Researcher: The target is a MurT C-terminal domain-containing protein from Kibdelosporangium phytohabitans, and the binder is a nanobody.

Target sequence: MGCPPDPAADRIGTIAHVAGRYAIHQYGERSARLIPAKNPASWTEAIELARAEREPVVLAVNSRQADGNDMSWLWDVEFERLAGGNVTVTGERATPLAVRLRYANVRFRAEPDPVLAITNSGPGRPNVLADYTAFQSIRARGRNGAQ

Starting nanobody: EVQLVESGGGLVQAGDSLRLSCTASGRTFIVYSVAWFRQAPGKEREFVSVIDTLLGGTDYADSVRGRFSISADSAKNTVYLQMNSLKPEDTAVYYCAVPTWVTRNLREHLGDPEHWGQGTQVTVSS

Predicted complex (target, then binder):
């Protein structure tokens, strides 16, 4: 970390601020933080948050549009930072994500139903990192997320 | 929830072949790795073979290498174990299982599968 005040310190503070803005949702008796990410930079920021918290991580990718079929953006995300973590892969496009994680040498569990991915993620409060369509779908299935 | 159903077991003579099937059912599901184990009477369950259906790798226990072949048909959500040149020592209940963790090292975490089938009996008479 850099000396104060510098860009490195500012980035760390920005990540903590962004994390504090994400709402907690309920799925059965489990709670989860839902973190939408829209581009490789925001995915990398979400990964840093999840790594720092040492909680379970659920990665959800649906990517429903024609441009969303192009999964090359996965290779611009630093998934390697999740190595050694408790990672579950879910979503409609879980298979391309699984390929990316295999090349990142990140072990993972696979669960196609994202609500089961949350409830079966083990002890703790999972961070759910999701693209926009996965985020909306998962949020709609939770409670207390009616806002 | 994934349910695994094995089939294809039976009674055969030494030197014969059998093909076992493991079909995953339940909710729509993609299984990235499937392993076969076997358990002979009075013995511990032992690893037989594993397939990575995502990137295509396979591995085998030394006792079956060259005689057994594992393959997958993703359209049928099924993994096969082709067992050739069967010997009496291959007699066992054969189980398919889905490992808890998907990892680059195919044999990592094989001792902790999340889902098991109920097993199919293979008996090889001499």
């Amino acid at each position: 970390m850099g000396c104060p005040p510098d860009p490195a310190a500012d980035r760390i503070g920005t990540i903590a601020h962004v994390a504090g803005r994400y709402a907690i949702h309920q799925y059965g008796e489990r709670s989860a933080r839902l973190i939408p990410a829209k581009n490789p930079a925001s995915w990398t920021e979400a990964i840093e948050l999840a790594r720092a918290e040492r909680e379970p991580v659920v990665l959800a990718v649906n990517s429903r549009q024609a441009d969303g079929n192009d999964m090359s953006w996965l290779w611009d995300v630093e998934f390697e930072r999740l190595a050694g973590g408790n990672v579950t892969v879910t979503g409609e496009r879980a298979t391309p994500l699984a390929v990316r994680l295999r090349y990142a040498n990140v072990r993972f569990r696979a669960e196609p139903d994202p609500v089961l991915a949350i409830t079966n993620s083990g002890p703790g409060r999972p961070n759910v990192l999701a693209d926009y369509t996965a985020f909306q779908s998962i949020r709609a299935r939770g409670r207390n997320g009616a806002q | 929830e994934v349910q695994l159903v094995e089939s294809g077991g039976g009674l055969v003579q030494a030197g014969d072949s059998l093909r076992l099937s493991c079909t995953a059912s339940g909710r729509t599901f993609i299984v990235y790795s499937v392993a076969w184990f076997r358990q002979a009477p009075g013995k511990e369950r032992e690893f037989v073979s594993v397939i990575d259906t995502l990137l295509g790798g396979t591995d085998y226990a030394d006792s079956v290498r060259g005689r057994f072949s594992i393959s997958a048909d993703s359209a049928k959500n099924t993994v096969y174990l082709q067992m050739n040149s069967l010997k009496p020592e291959d007699t066992a209940v054969y189980y398919c299982a889905v490992p808890t963790w998907v990892t680059r090292n195919l044999r990592e975490h094989l001792g902790d599968p999340e889902h098991w089938g109920q097993g199919t009996q293979v008996t090889v008479s001499s």

Where is the site?

Modeller: It spans a helical surface of the target (T95, A98, V99, R102, Y103), a strand (F108 to A110) and nearby loop residues (N105, R107, P112). Numbering is sequential along each chain, with no antibody scheme. Nothing here has been made or tested; all structures and binding effects are predictions. Each step is compared with the incumbent, the best design so far.

Researcher: The binder's T28, in CDR1, grazes target P112, and L54, in CDR2, rests on target A98 and V99. Does T28L/L54Y improve or worsen binding?

Modeller: It greatly worsens predicted binding. L28 finds no lasting contact, and Y54 shifts to target T95. Binder L55 loses V99 and Y103, while binder R104 meets R102 and Y103. The ring may be too bulky for this spot.

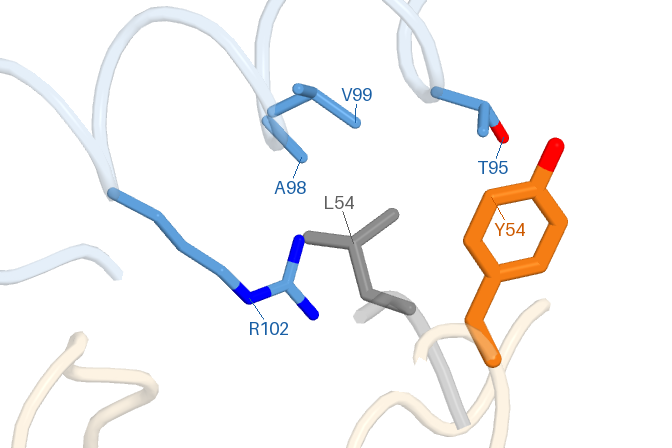
L54Y beside target T95, A98, V99 and R102, with the old side chain gray, the new one orange and target residues blue. Only one of the repeated predictions is pictured each time, with dashes for its possible hydrogen bonds; only those that persist from model to model count as bonds in the text.

Researcher: Back to T28 and its light touch on target P112, with CDR1's S33, which has no stable contact. Rate T28G/S33Q: helps, hurts or neutral?

Modeller: It helps in the predictions and becomes the incumbent. G28 still grazes P112, and Q33 just reaches target R102. Such faint contacts don't explain the gain.

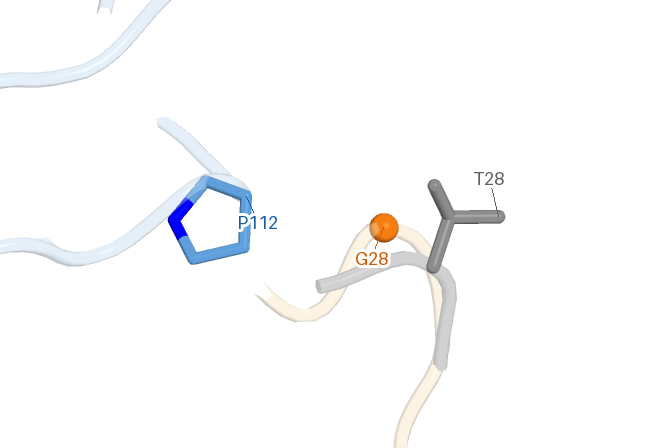
T28G beside target P112.

Researcher: CDR1's Y32 hydrogen-bonds to target T95, backbone included, and packs against T95, A98, F108 and A110. L54 touches target A98, V99 and R102. Is my colleague right that Y32D/L54K binds more poorly than the incumbent?

Modeller: Yes, predicted binding is far poorer, and no reliable pose emerges. Both mutations put charge against largely nonpolar surface, which probably costs packing and makes shedding water expensive.

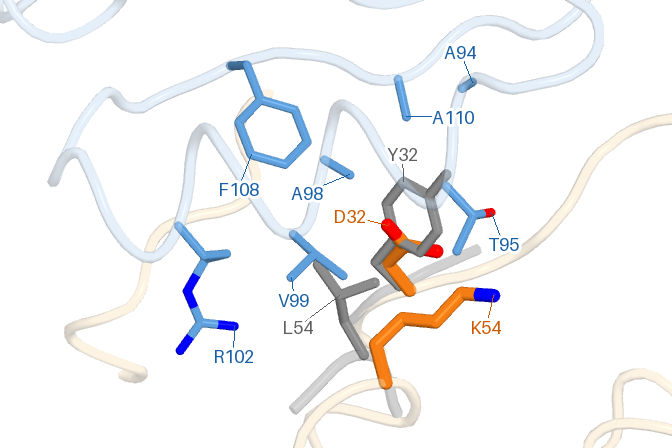
Y32D/L54K laid onto the earlier design's pose, with target A94, T95, A98, V99, R102, F108 and A110.

Researcher: CDR1's R27 brushes target P112, and Y32 has those bonds to T95. I only have budget for improvements. Does R27Y/Y32F qualify?

Modeller: It doesn't; predicted binding goes down. Y27 packs against target P112 and D113 and hydrogen-bonds to D113. F32 keeps the ring's packing but loses the bonds to T95, suggesting that the hydroxyl matters.

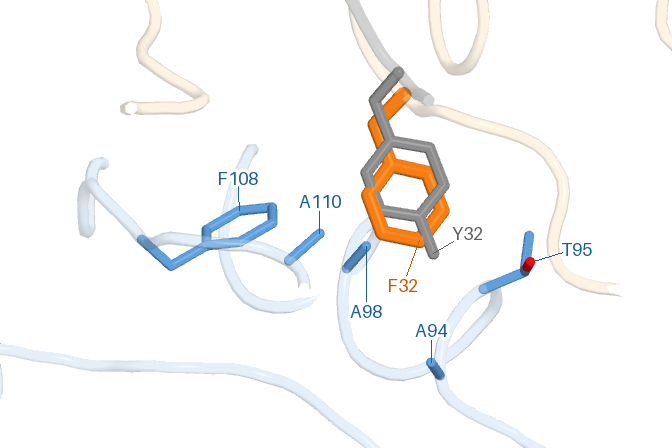
Y32F with target A94, T95, A98, F108 and A110.

Researcher: In CDR3, T100 lies against target R109 and T103 against target R107. Evaluate the effect of T100K/T103D on affinity.

Modeller: Predicted affinity increases, so both mutations carry forward. K100 packs against R109 despite their like charges, and D103 against R107. Binder R104 gains packing with target N105, while L54 loses V99. Lysine's long chain may offer useful surface, and aspartate may suit the arginine-rich surroundings, though no salt bridge appears. Neither can be credited alone.

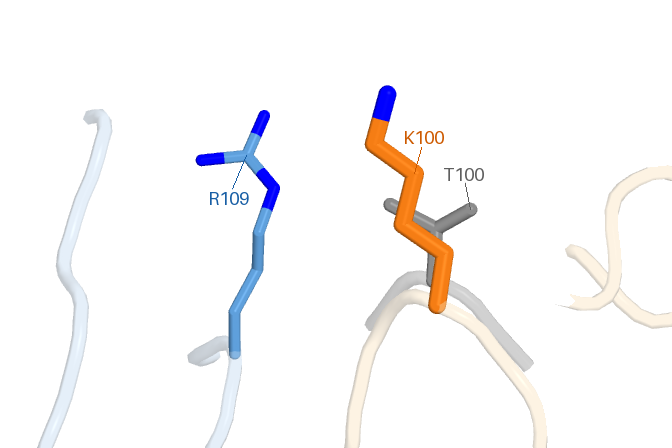
T100K beside target R109.

Researcher: K100 now leans on target R109, and CDR3's R104 packs against and hydrogen-bonds to target N105. Does K100L/R104Y improve binding, or is it a liability?

Modeller: It's a predicted liability. L100 and Y104 keep the same packing partners, but the hydrogen bond goes. Removing the like-charge pairing brings no net gain; perhaps these positions prefer flexible, polar side chains.

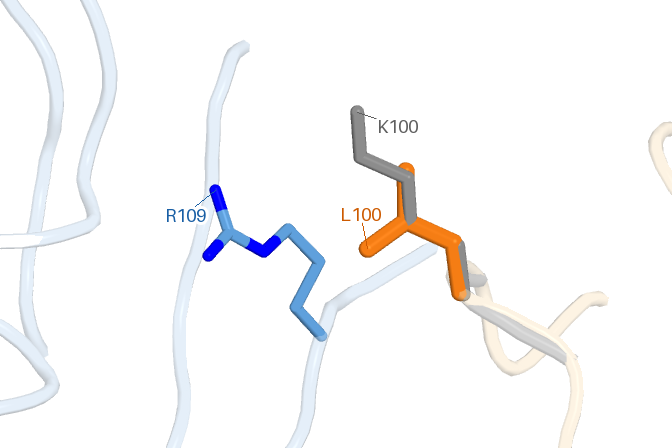
K100L beside target R109.

Researcher: L54 is down to packing on target A98, and R104 bonds to target N105. Does L54I/R104K improve or worsen binding?

Modeller: It improves predicted binding, giving a new incumbent. I54 covers target A98, V99 and R102. K104 keeps the packing on N105 without the hydrogen bond, and Y32 loses its bond to T95's backbone. A better fit of isoleucine against the helix plausibly outweighs those losses.

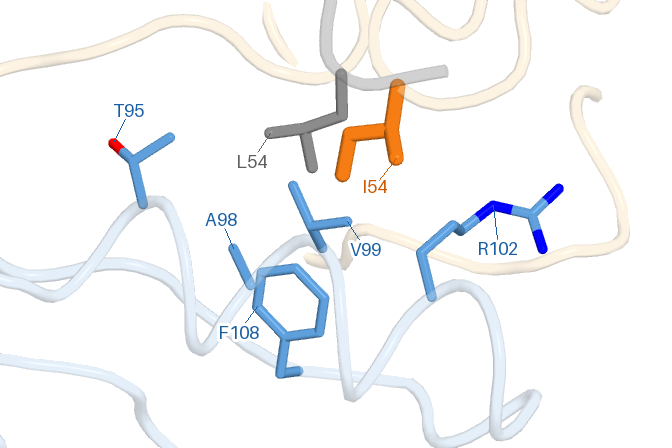
L54I with target T95, A98, V99, R102 and F108.

Researcher: CDR2's D52 forms a salt bridge with target R102, beside I54 on the helix. Rate D52V/I54V.

Modeller: It hurts predicted binding badly, and the nanobody sits differently. V54 still touches A98, V99 and R102, but V52 meets target T95 instead. The lost salt bridge may have been holding the orientation.

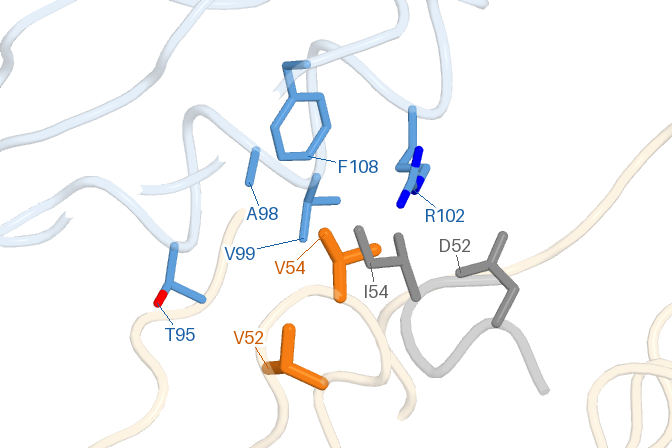
D52V/I54V with target T95, A98, V99, R102 and F108.

Researcher: I54 covers that helical patch, while CDR3's V102 packs against target F108 and shares a backbone hydrogen bond with it. My colleague expects I54T/V102T to bind more poorly. Is that true?

Modeller: Yes, far more poorly by prediction, with no dependable pose. Threonine keeps the branching but adds a hydroxyl at both greasy contacts, a likely mismatch.

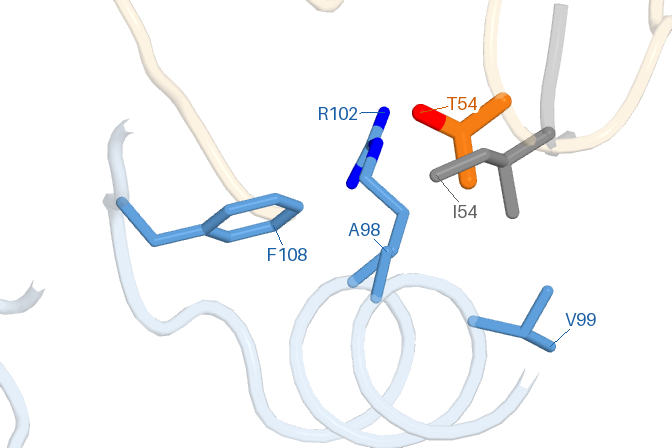
I54T with target A98, V99, R102 and F108.

Researcher: Y32 retains a hydrogen bond to target T95, and K100 rests on target R109. Does Y32F/K100E qualify for my improvements-only budget?

Modeller: It doesn't; modelled binding falls. E100 makes a salt bridge with R109, while F32 packs as before but cannot bond to T95. Both variants carrying F32 fall behind, which again points to the hydroxyl, though the glutamate may also contribute.

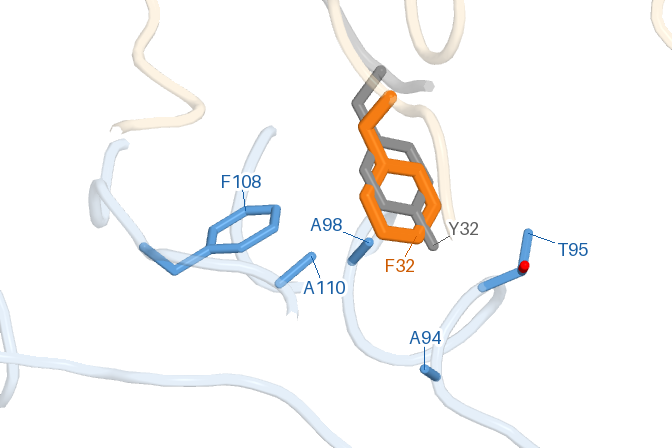
Y32F with target A94, T95, A98, F108 and A110.

Researcher: Take I54, on target A98, V99 and R102, and K100, on target R109. How does I54D/K100R affect affinity?

Modeller: Predicted affinity decreases sharply, and the pose is too uncertain to read. Aspartate could in principle pair with R102, but it probably suits A98 and V99 poorly. Arginine's share of the loss is unknown.

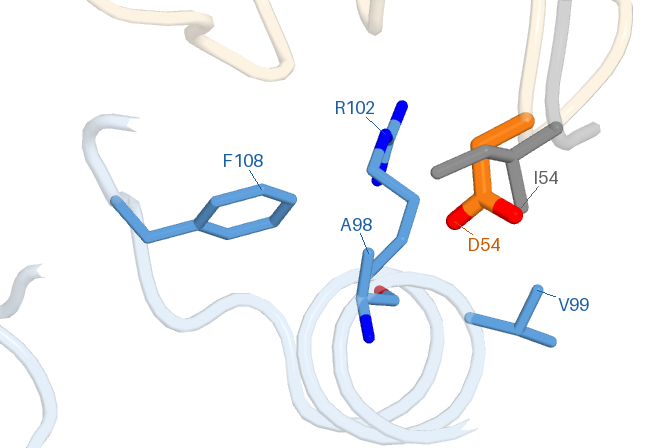
I54D laid onto the earlier design's pose, with target A98, V99, R102 and F108.

Researcher: Next to I54 on the helix, CDR2's L55 packs against target R102 and Y103. Is I54L/L55M an improvement or a liability?

Modeller: A liability in the predictions. M55 keeps both partners and binder H109 picks up target R107, but L54 reaches only A98 and V99. Since leucine and isoleucine are isomers, shape may matter here as well as greasiness.

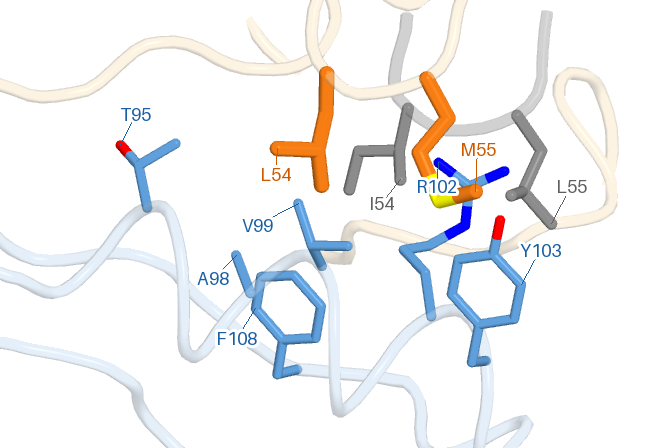
I54L/L55M with target T95, A98, V99, R102, Y103 and F108.

Researcher: Y32 spans target T95, A98, F108 and A110, and I54 spans A98, V99 and R102. Does Y32L/I54V improve or worsen binding?

Modeller: It worsens computed binding. L32 keeps only A98 and F108 and loses the hydrogen bond, although binder I30 now touches T95. V54 trades A98 for target Y103. The smaller side chains seem to fill the site less well.

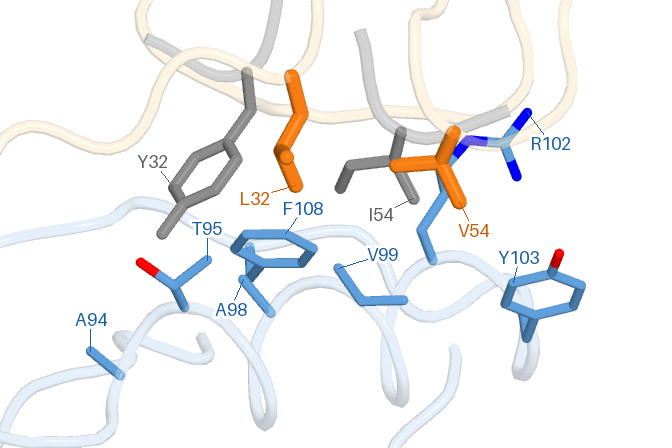
Y32L/I54V with target A94, T95, A98, V99, R102, Y103 and F108.

Researcher: G28 skims target P112, and K100 packs against target R109. Rate G28T/K100A.

Modeller: It hurts predicted binding heavily, even though Y32 regains its bond to T95's backbone. T28 only skims P112 too, and A100 scarcely reaches target F108 and R109. Alanine may be too short, and restoring T28 may also undo part of the earlier gain.

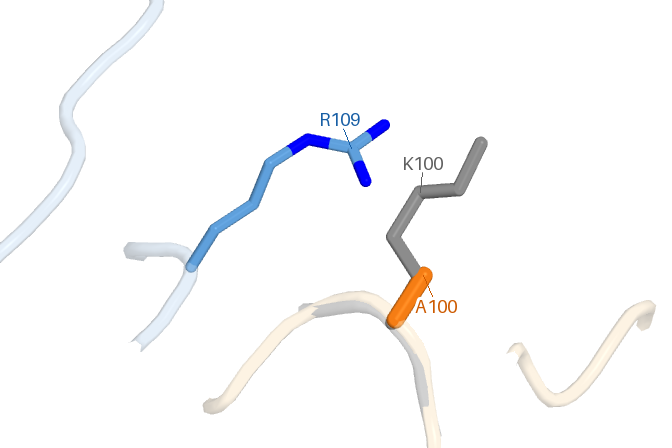
K100A beside target R109.

Researcher: Q33 lightly touches target R102, and L55 lies on R102 and Y103. Would Q33F/L55S bind more poorly, as my colleague thinks?

Modeller: Your colleague matches the prediction: much poorer, with no trustworthy pose. Serine probably gives up leucine's packing, and phenylalanine may crowd its neighbours.

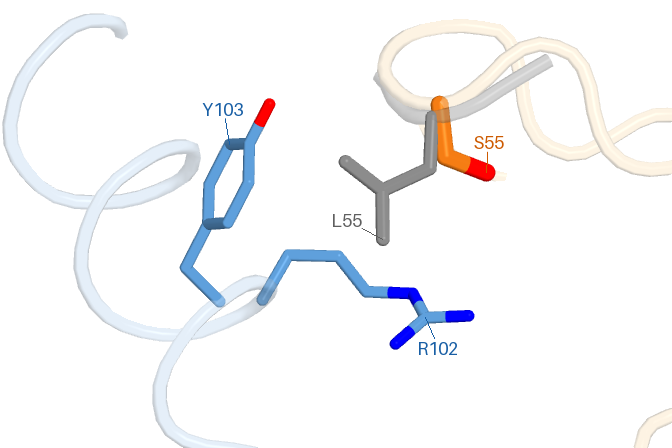
L55S laid onto the earlier design's pose, with target R102 and Y103.

Researcher: D52 pairs with target R102, and CDR3's W101 lies across target N86, R107, F108 and R109. Does D52Y/W101N earn a place in the budget?

Modeller: It doesn't; predicted binding drops steeply and no convincing pose remains. Losing both the charge partner and the broad indole surface probably removes too much support.

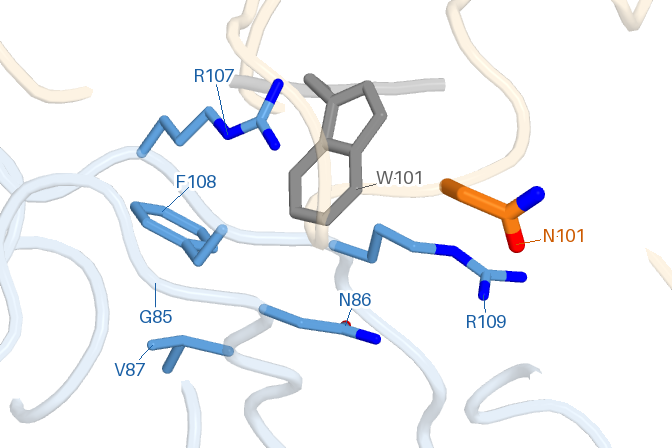
W101N laid onto the earlier design's pose, with target G85, N86, V87, R107, F108 and R109.

Researcher: Which design comes out best?

Modeller: The one carrying T28G/S33Q/L54I/T100K/T103D/R104K. Its predicted binding is far better than the starting nanobody's, and its interface is modelled with confidence.

Final sequence: EVQLVESGGGLVQAGDSLRLSCTASGRGFIVYQVAWFRQAPGKEREFVSVIDTILGGTDYADSVRGRFSISADSAKNTVYLQMNSLKPEDTAVYYCAVPKWVDKNLREHLGDPEHWGQGTQVTVSS

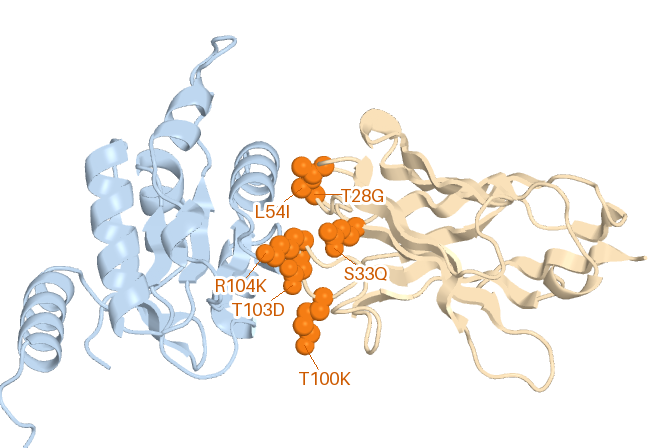
The whole final complex, with the target pale blue, the binder pale orange and side chains that differ from the start as orange spheres.

Researcher: What does this target want from a binder?

Modeller: Mutations always came in pairs, so individual preferences are inferences. On the helix, the predictions favor binder Y32, with its ring reaching across to target F108 and A110 and its hydroxyl available to T95. They also favor an acid at 52 for target R102, isoleucine at 54 against A98 and V99, and leucine at 55 against R102 and Y103.

Along the target's strand and the loop before it, they favor the binder's broad W101 and a nonpolar V102 whose backbone pairs with F108. Around these sit K100 on target R109, D103 on R107 and K104 on N105.

They disfavor polar, charged or aromatic residues at binder position 54, losing the ring or hydroxyl at 32, removing the acid at 52, and small side chains at 55, 100 or 101. Charge matching alone is a poor guide: the variant with a salt bridge to target R109 is predicted to bind less well than the incumbent with lysine there.